# Covering an aromatic patch and its loops on an NTF2-family protein

## The surface the binder covers

The target is a nuclear transport factor 2 family protein from Hyphobacterium, possibly one domain of it. The binder is a 90-residue minibinder that covers a surface where aromatic side chains from strands and a helix lie beside several loops. Those loops offer exposed backbone, one prominent phenylalanine and an arginine. All structures and outcomes here are computed, not measured: they are in silico predictions of binding, taken from a model's score for the interface.

Target sequence: MKLLFSGLLFCLGCLWADTLAQDSTPSRQIADAWLTAYQAQDFDAARGLLTHESVFIDPTSFGRENFGEPINWTGADAIISGISSWGLAGAEYSFDRVYESPGRVIYDGSVLVTYQNGARYDFPIITIVTVADGHLVEHRDYTDFDGAVRLESN

Starting binder sequence: SKLERKREVLELAKEVARIMEEFIEEDPDGDSNELLDELEANDPSSVGILGNLGNGPNLPDDREELREAYEKFAEKVEDFEDEVEEEEED

A model of the two together, with the target as the first chain:
Amino acid sequence: MKLLFSGLLFCLGCLWADTLAQDSTPSRQIADAWLTAYQAQDFDAARGLLTHESVFIDPTSFGRENFGEPINWTGADAIISGISSWGLAGAEYSFDRVYESPGRVIYDGSVLVTYQNGARYDFPIITIVTVADGHLVEHRDYTDFDGAVRLESN
Amino acid sequence: SKLERKREVLELAKEVARIMEEFIEEDPDGDSNELLDELEANDPSSVGILGNLGNGPNLPDDREELREAYEKFAEKVEDFEDEVEEEEED
């Protein structure tokens, strides 16, 4: 009984350490690089990950909350122009869950958006990033606009 | 229906425009965060409606710039109202 306990704890410790050694798939690395650039509003880094076929879309922006132009942009120029038009100082994701498969990462949680005027909003969100050949294929948001929480300004 | 949803969005957009106009005229010392407080107290969806101005909650504190943002938003609301009215006439 004592030897089984010692052996089990040692095996669990080794497995735990190896599991936490930041094993990332190539798709996860590219998706994380895109999301890091997006969060930082680093348009030079973002552009390096975009093509003329890349898509940035939020189907939940259609209808009641966005009665003008929905968020549905194709190509690096349109995507950068669209994101920059929001006047963000930055964005900070907080993940409840991350699911990954070949070429796709699903980020389930919330995003804390800080605007240049200091306004801060935390949006419940699912962000789905599809990648191929080292580039972004699609950034797809499903945003709970009604569930947004405004925080105290900076 | 799609038309009913557009009517609901139009009514909220009109209310956002009214609140912005009243704030500009009646609260000369208020900042953009006070305006955001009023909008959200009226309806939590007001932030999404502002998204069509290209800045969303990034409202300027400067009164002339805020008035310009309001005028641009109100013009979009008028255009949207015309669109809804055309659909109702079919």

At the start, the binder's helix 1 and helix 4 met target Phe67 through Val9, Ala13 and Phe80. Helix 2 held target Arg150 with Asp37 and Glu40, helix 3 crossed the middle, and the loop after it reached target Tyr115 to Asn117. This design was the first reference.

## Phe67 and the neighboring aromatic patch

The first step was Asn52Gly, in helix 3 of the binder. Asn52 packed against target Phe67, and its side chain hydrogen-bonded to the backbone of target Gly68. The mutation is predicted to be strongly deleterious, and the reference stayed as it was. The model found no credible placement for the variant, so it offers no new contacts to read. Glycine has no side chain to replace either interaction, which probably contributed.

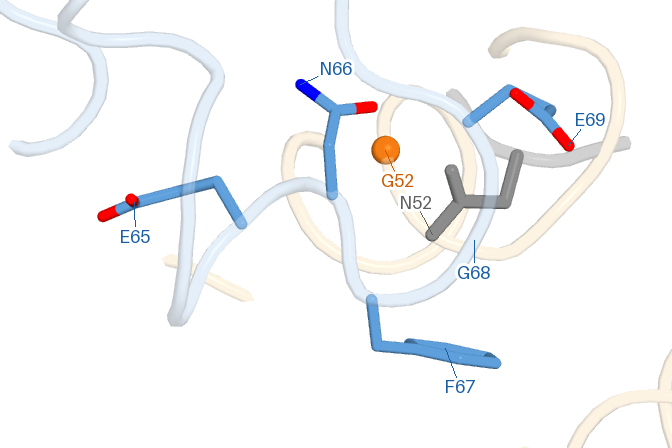
Asn52Gly laid onto the earlier design's pose, with the old side chain in gray, the new residue in orange and target residues Glu65, Asn66, Phe67, Gly68 and Glu69 in blue. In every panel, a dashed line is a polar contact in that particular model; a bond that most other predictions lack is treated as absent in the text.

The next step was Gly48Phe, also in helix 3. Gly48 only grazed target Glu65 and Asn66. The variant is superior by the score, a plain gain, and became the reference. Phe48 lay against target Arg64, Tyr121, Phe123, Phe145 and Ala148. A large aromatic side chain likely suits this mostly nonpolar, aromatic surface far better than a bare glycine. Elsewhere, binder Lys2 gained a salt bridge with target Glu69, while Asn33 lost its hydrogen bond to target Ser153.

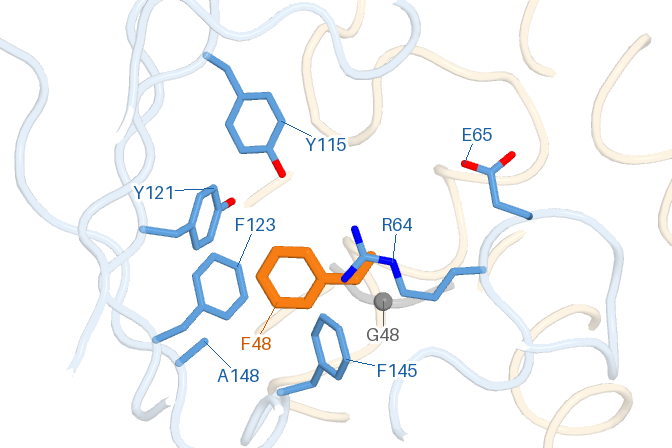
Gly48Phe, shown with target residues Arg64, Glu65, Tyr115, Tyr121, Phe123, Phe145 and Ala148.

## The Ser85 side and the Phe62 edge

Gly54Leu came next, in the loop after helix 3. Gly54 came close to target Ser85 without making much contact. The variant is expected to be a far weaker binder, so Gly54 was kept. No reliable pose emerged, and the slight original contact does not explain so large a loss. One possibility is that the loop has little room for a bulky side chain here.

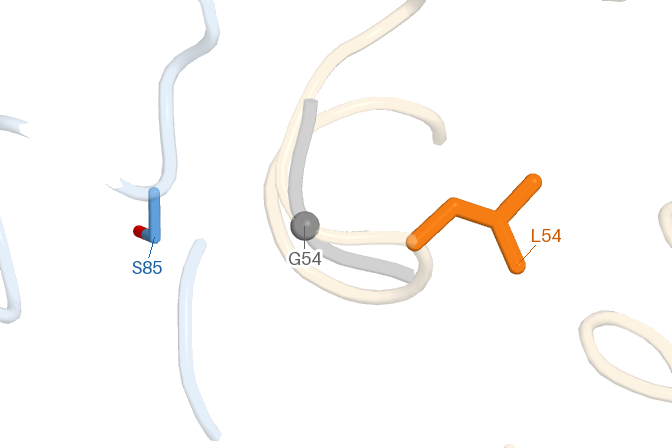
Gly54Leu laid onto the earlier design's pose, with target residue Ser85.

The following step was Lys2Gln, near the start of helix 1, where Lys2 formed the salt bridge with target Glu69. This mutation is predicted to be neutral, and the reference kept Lys2. Gln2 rested on target Phe62 instead. The charge pair was lost without a clear cost, which suggests that it contributed little to the predicted binding.

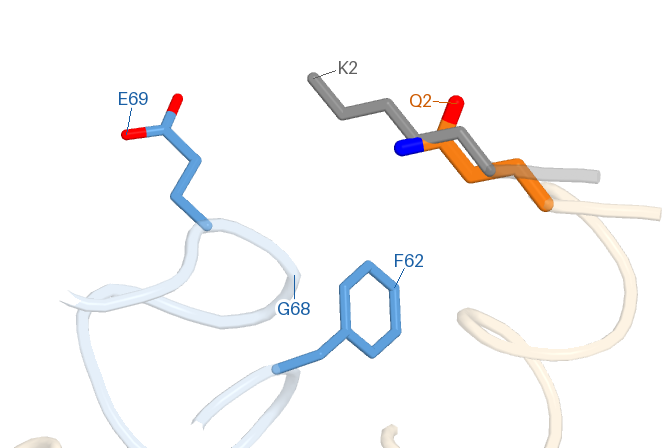
Lys2Gln, shown with target residues Phe62, Gly68 and Glu69.

## Across the aromatic patch to Asp146

The next step combined Leu36Phe + Phe48Ile + Lys76Asp. In the reference, Leu36 packed on target Arg150 from helix 2, Phe48 covered the aromatic patch, and Lys76 in helix 4 sat at the margin of target Phe67. The combination is inferior by the score, by a wide margin, and was not carried forward. The model gave no dependable contacts for any of the three new residues. Isoleucine lacks the aromatic ring of Phe48, which may have hurt, but the step cannot separate the three effects.

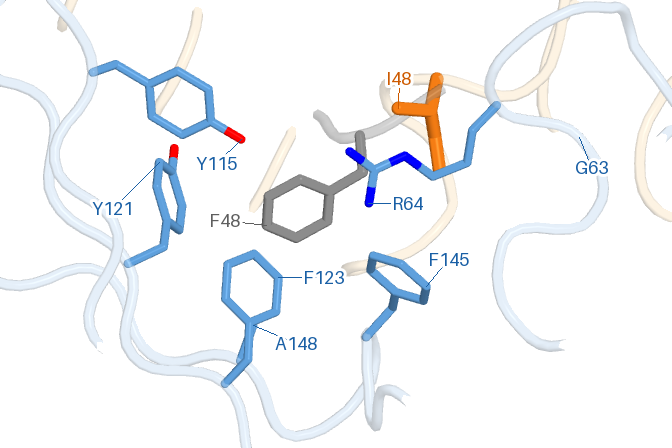
Phe48Ile laid onto the earlier design's pose, with target residues Gly63, Arg64, Tyr115, Tyr121, Phe123, Phe145 and Ala148.

Asp43Asn followed, in the loop before helix 3. Asp43 placed a negative charge close to target Asp146, which is also negative. The variant scored about level with the reference, which therefore stayed unchanged. Asn43 made no lasting contact with the target. Removing the like charge should have eased some repulsion, but at this distance the effect was apparently too small to matter.

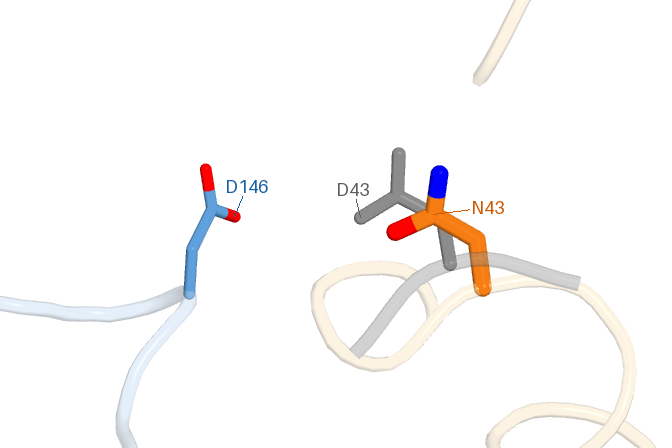
Asp43Asn, shown with target residue Asp146.

## The backbone around Gly87 and Asn117

Next was Asn58Leu, in the loop after helix 3. The side chain of Asn58 hydrogen-bonded to the backbone of target Trp86, Gly87, Gln116 and Asn117, and it also packed on target Tyr115. The mutation is predicted to be highly deleterious, and Asn58 was retained. The variant had no placement worth interpreting. Leucine's side chain cannot form hydrogen bonds, so losing that polar network is the likeliest reason.

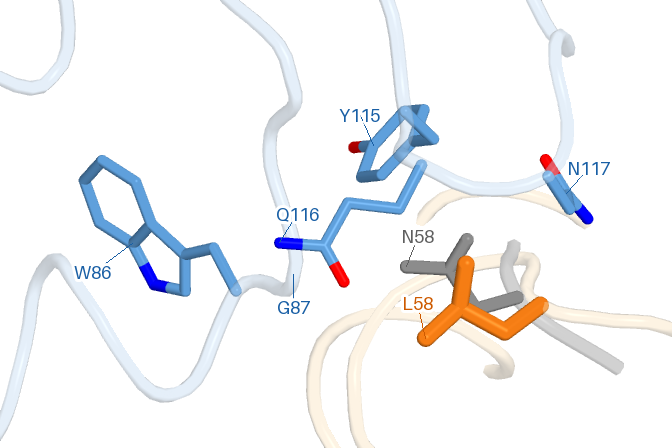
Asn58Leu, shown with target residues Trp86, Gly87, Tyr115, Gln116 and Asn117.

The next step joined Lys2Tyr + Asn52Met + Asn58Tyr. Lys2 held target Glu69, Asn52 packed on target Phe67 and hydrogen-bonded to the backbone of target Arg64 and Phe67, and Asn58 made the network just described. Together the mutations are expected to give a much weaker binder, and the reference stood. None of the new side chains had a trustworthy position. Methionine cannot replace the side-chain hydrogen bonds of Asn52, and tyrosine is much larger than Asn58, but their shares of the loss remain unknown.

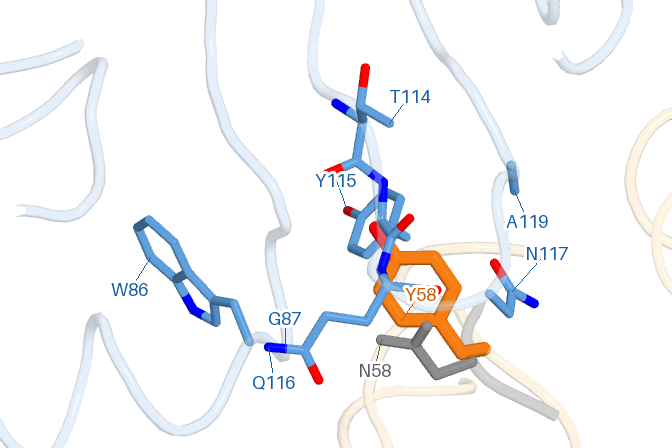
Asn58Tyr laid onto the earlier design's pose, with target residues Trp86, Gly87, Thr114, Tyr115, Gln116, Asn117 and Ala119.

## Helix 1 and the periphery

Lys2Leu + Asp43Gly + Ala69Ile were then made together. Lys2 paired with target Glu69, Asp43 sat near target Asp146, and Ala69 in helix 4 had no steady target contact. The combination is predicted to be beneficial, a plain improvement, and all three mutations entered the reference. Leu2 packed on target Phe62, while Gly43 and Ile69 made no steady contact. A nonpolar side chain suits Phe62, but the gain cannot be assigned to Leu2 alone. Binder Val9 also regained its contact with target Phe67, whereas Asn58 lost its hydrogen bonds to the backbone of target Trp86 and Gln116.

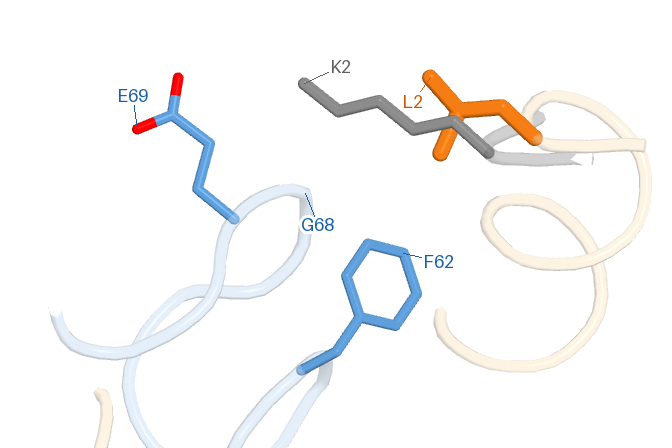
Lys2Leu, shown with target residues Phe62, Gly68 and Glu69.

## The Arg150 corner

The next step was Glu40Gln + Val47Lys + Leu59Ser. Glu40, in helix 2, formed a salt bridge with target Arg150 and a hydrogen bond to target Tyr121. Val47 packed on Tyr121 from helix 3, and the backbone of Leu59 hydrogen-bonded to target Asn117. The result is far inferior by the score, and the reference was left alone. The predicted pose was too uncertain to show what replaced those contacts. Lysine puts a charge where a nonpolar side chain had packed, a plausible problem, though the three mutations were not tested apart.

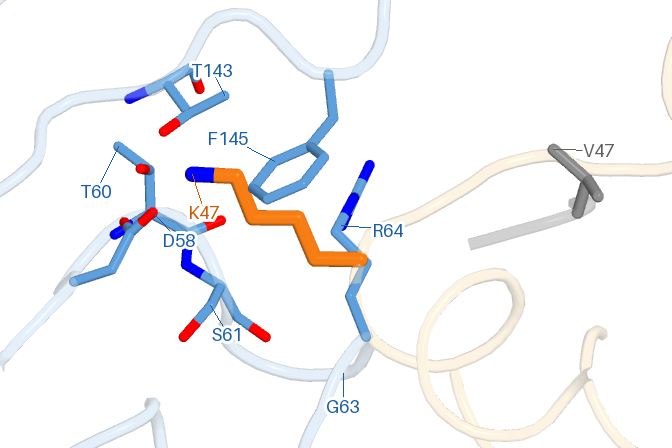
Val47Lys laid onto the earlier design's pose, with target residues Asp58, Thr60, Ser61, Gly63, Arg64, Thr143 and Phe145.

Glu40Tyr was then tried alone, replacing the same acidic residue beside target Arg150 and Tyr121. The variant is expected to be a stronger binder, by a plain margin, and became the reference. The side chain of Tyr40 hydrogen-bonded to the backbone of target Ala148 and Arg150 and packed on Val149 and Arg150. Tyrosine's mix of aromatic surface and a polar hydroxyl probably more than made up for the lost salt bridge, especially as binder Asp37 could still pair with Arg150.

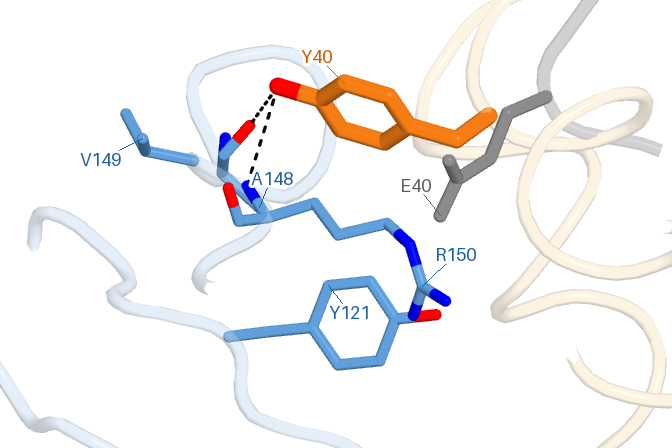
Glu40Tyr, shown with target residues Tyr121, Ala148, Val149 and Arg150.

## The start of helix 3 beside Asp146

Pro44Trp changed the first residue of helix 3, where Pro44 packed on target Asp146. The mutation is predicted to be severely deleterious, and proline remained in the reference. No convincing arrangement was found for Trp44. Tryptophan is much bulkier and lacks proline's rigid backbone ring, either of which might disturb this tight junction.

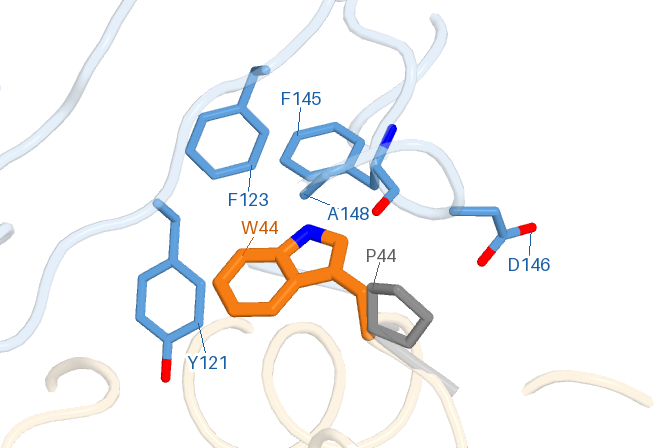
Pro44Trp laid onto the earlier design's pose, with target residues Tyr121, Phe123, Phe145, Asp146 and Ala148.

Pro44Ile tested a smaller nonpolar side chain at the same contact with Asp146. It too is far inferior by the score, so Pro44 stayed. Again the model settled on no clear pose. Since isoleucine is much smaller than tryptophan, bulk alone seems a less likely explanation, and the loss of proline's rigidity fits both results.

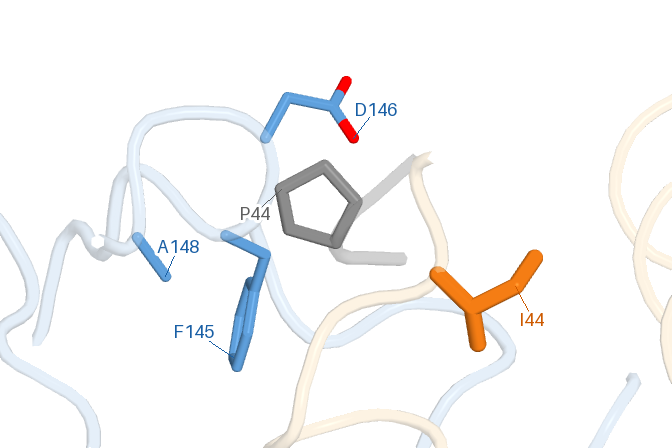
Pro44Ile laid onto the earlier design's pose, with target residues Phe145, Asp146 and Ala148.

## Helix 4 over Phe67

Phe80Leu altered a helix 4 residue that packed on target Phe67 and Gly68. The variant is expected to be a far weaker binder, and Phe80 was kept. Its new contacts could not be read with any confidence. Leucine is still nonpolar but has no aromatic ring, so the loss of ring contact with Phe67 is a reasonable inference.

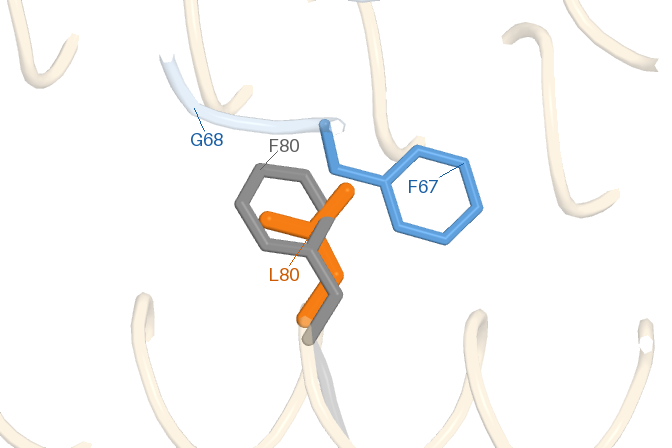
Phe80Leu laid onto the earlier design's pose, with target residues Phe67 and Gly68.

Lys76Ala shortened another helix 4 side chain, one that made only marginal contact with target Phe67. The mutation is predicted to be strongly deleterious, and the reference kept Lys76. The variant lacked a believable pose, and so slight a contact does not explain the size of the loss.

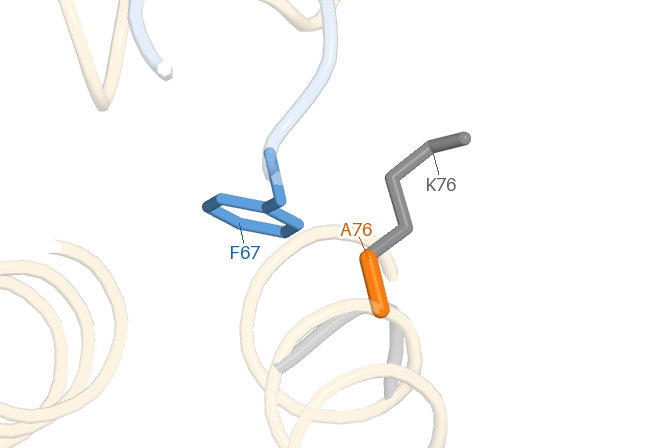
Lys76Ala laid onto the earlier design's pose, with target residue Phe67.

## The completed interface

The overall best was the Glu40Tyr design, which also carried Gly48Phe, Lys2Leu, Asp43Gly and Ala69Ile. It is expected to be a much stronger binder than the start, and its modelled interface is confident.

Final binder sequence: SLLERKREVLELAKEVARIMEEFIEEDPDGDSNELLDELYANGPSSVFILGNLGNGPNLPDDREELREIYEKFAEKVEDFEDEVEEEEED

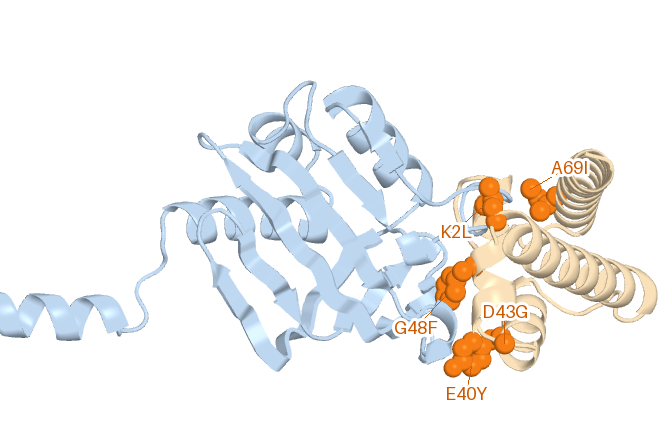
The whole final complex, with the target in pale blue, the binder in pale orange and the side chains that differ from the start as orange spheres.

## What this target wants from a binder

The predictions favor a large aromatic side chain at binder position 48, over target Tyr121, Phe123 and Phe145. Phenylalanine beat glycine there; isoleucine failed only in company, so the case against it is weaker. Around target Phe67, they favor keeping Phe80 and Asn52, the latter for both packing and hydrogen bonds to loop backbone. Asn58 plays a similar polar role beside target Gly87 to Asn117, and leucine there is best avoided.

At the Arg150 corner, tyrosine at position 40 is favored over glutamate, with Asp37 keeping the salt bridge. Pro44 and Gly54 are best left alone, as is Lys76, although its importance is unexplained. Position 2 is more forgiving: glutamine was neutral, and leucine appeared in a successful combination that does not prove its own worth. Removing the negative charge at position 43 is tolerated, but it showed no benefit by itself.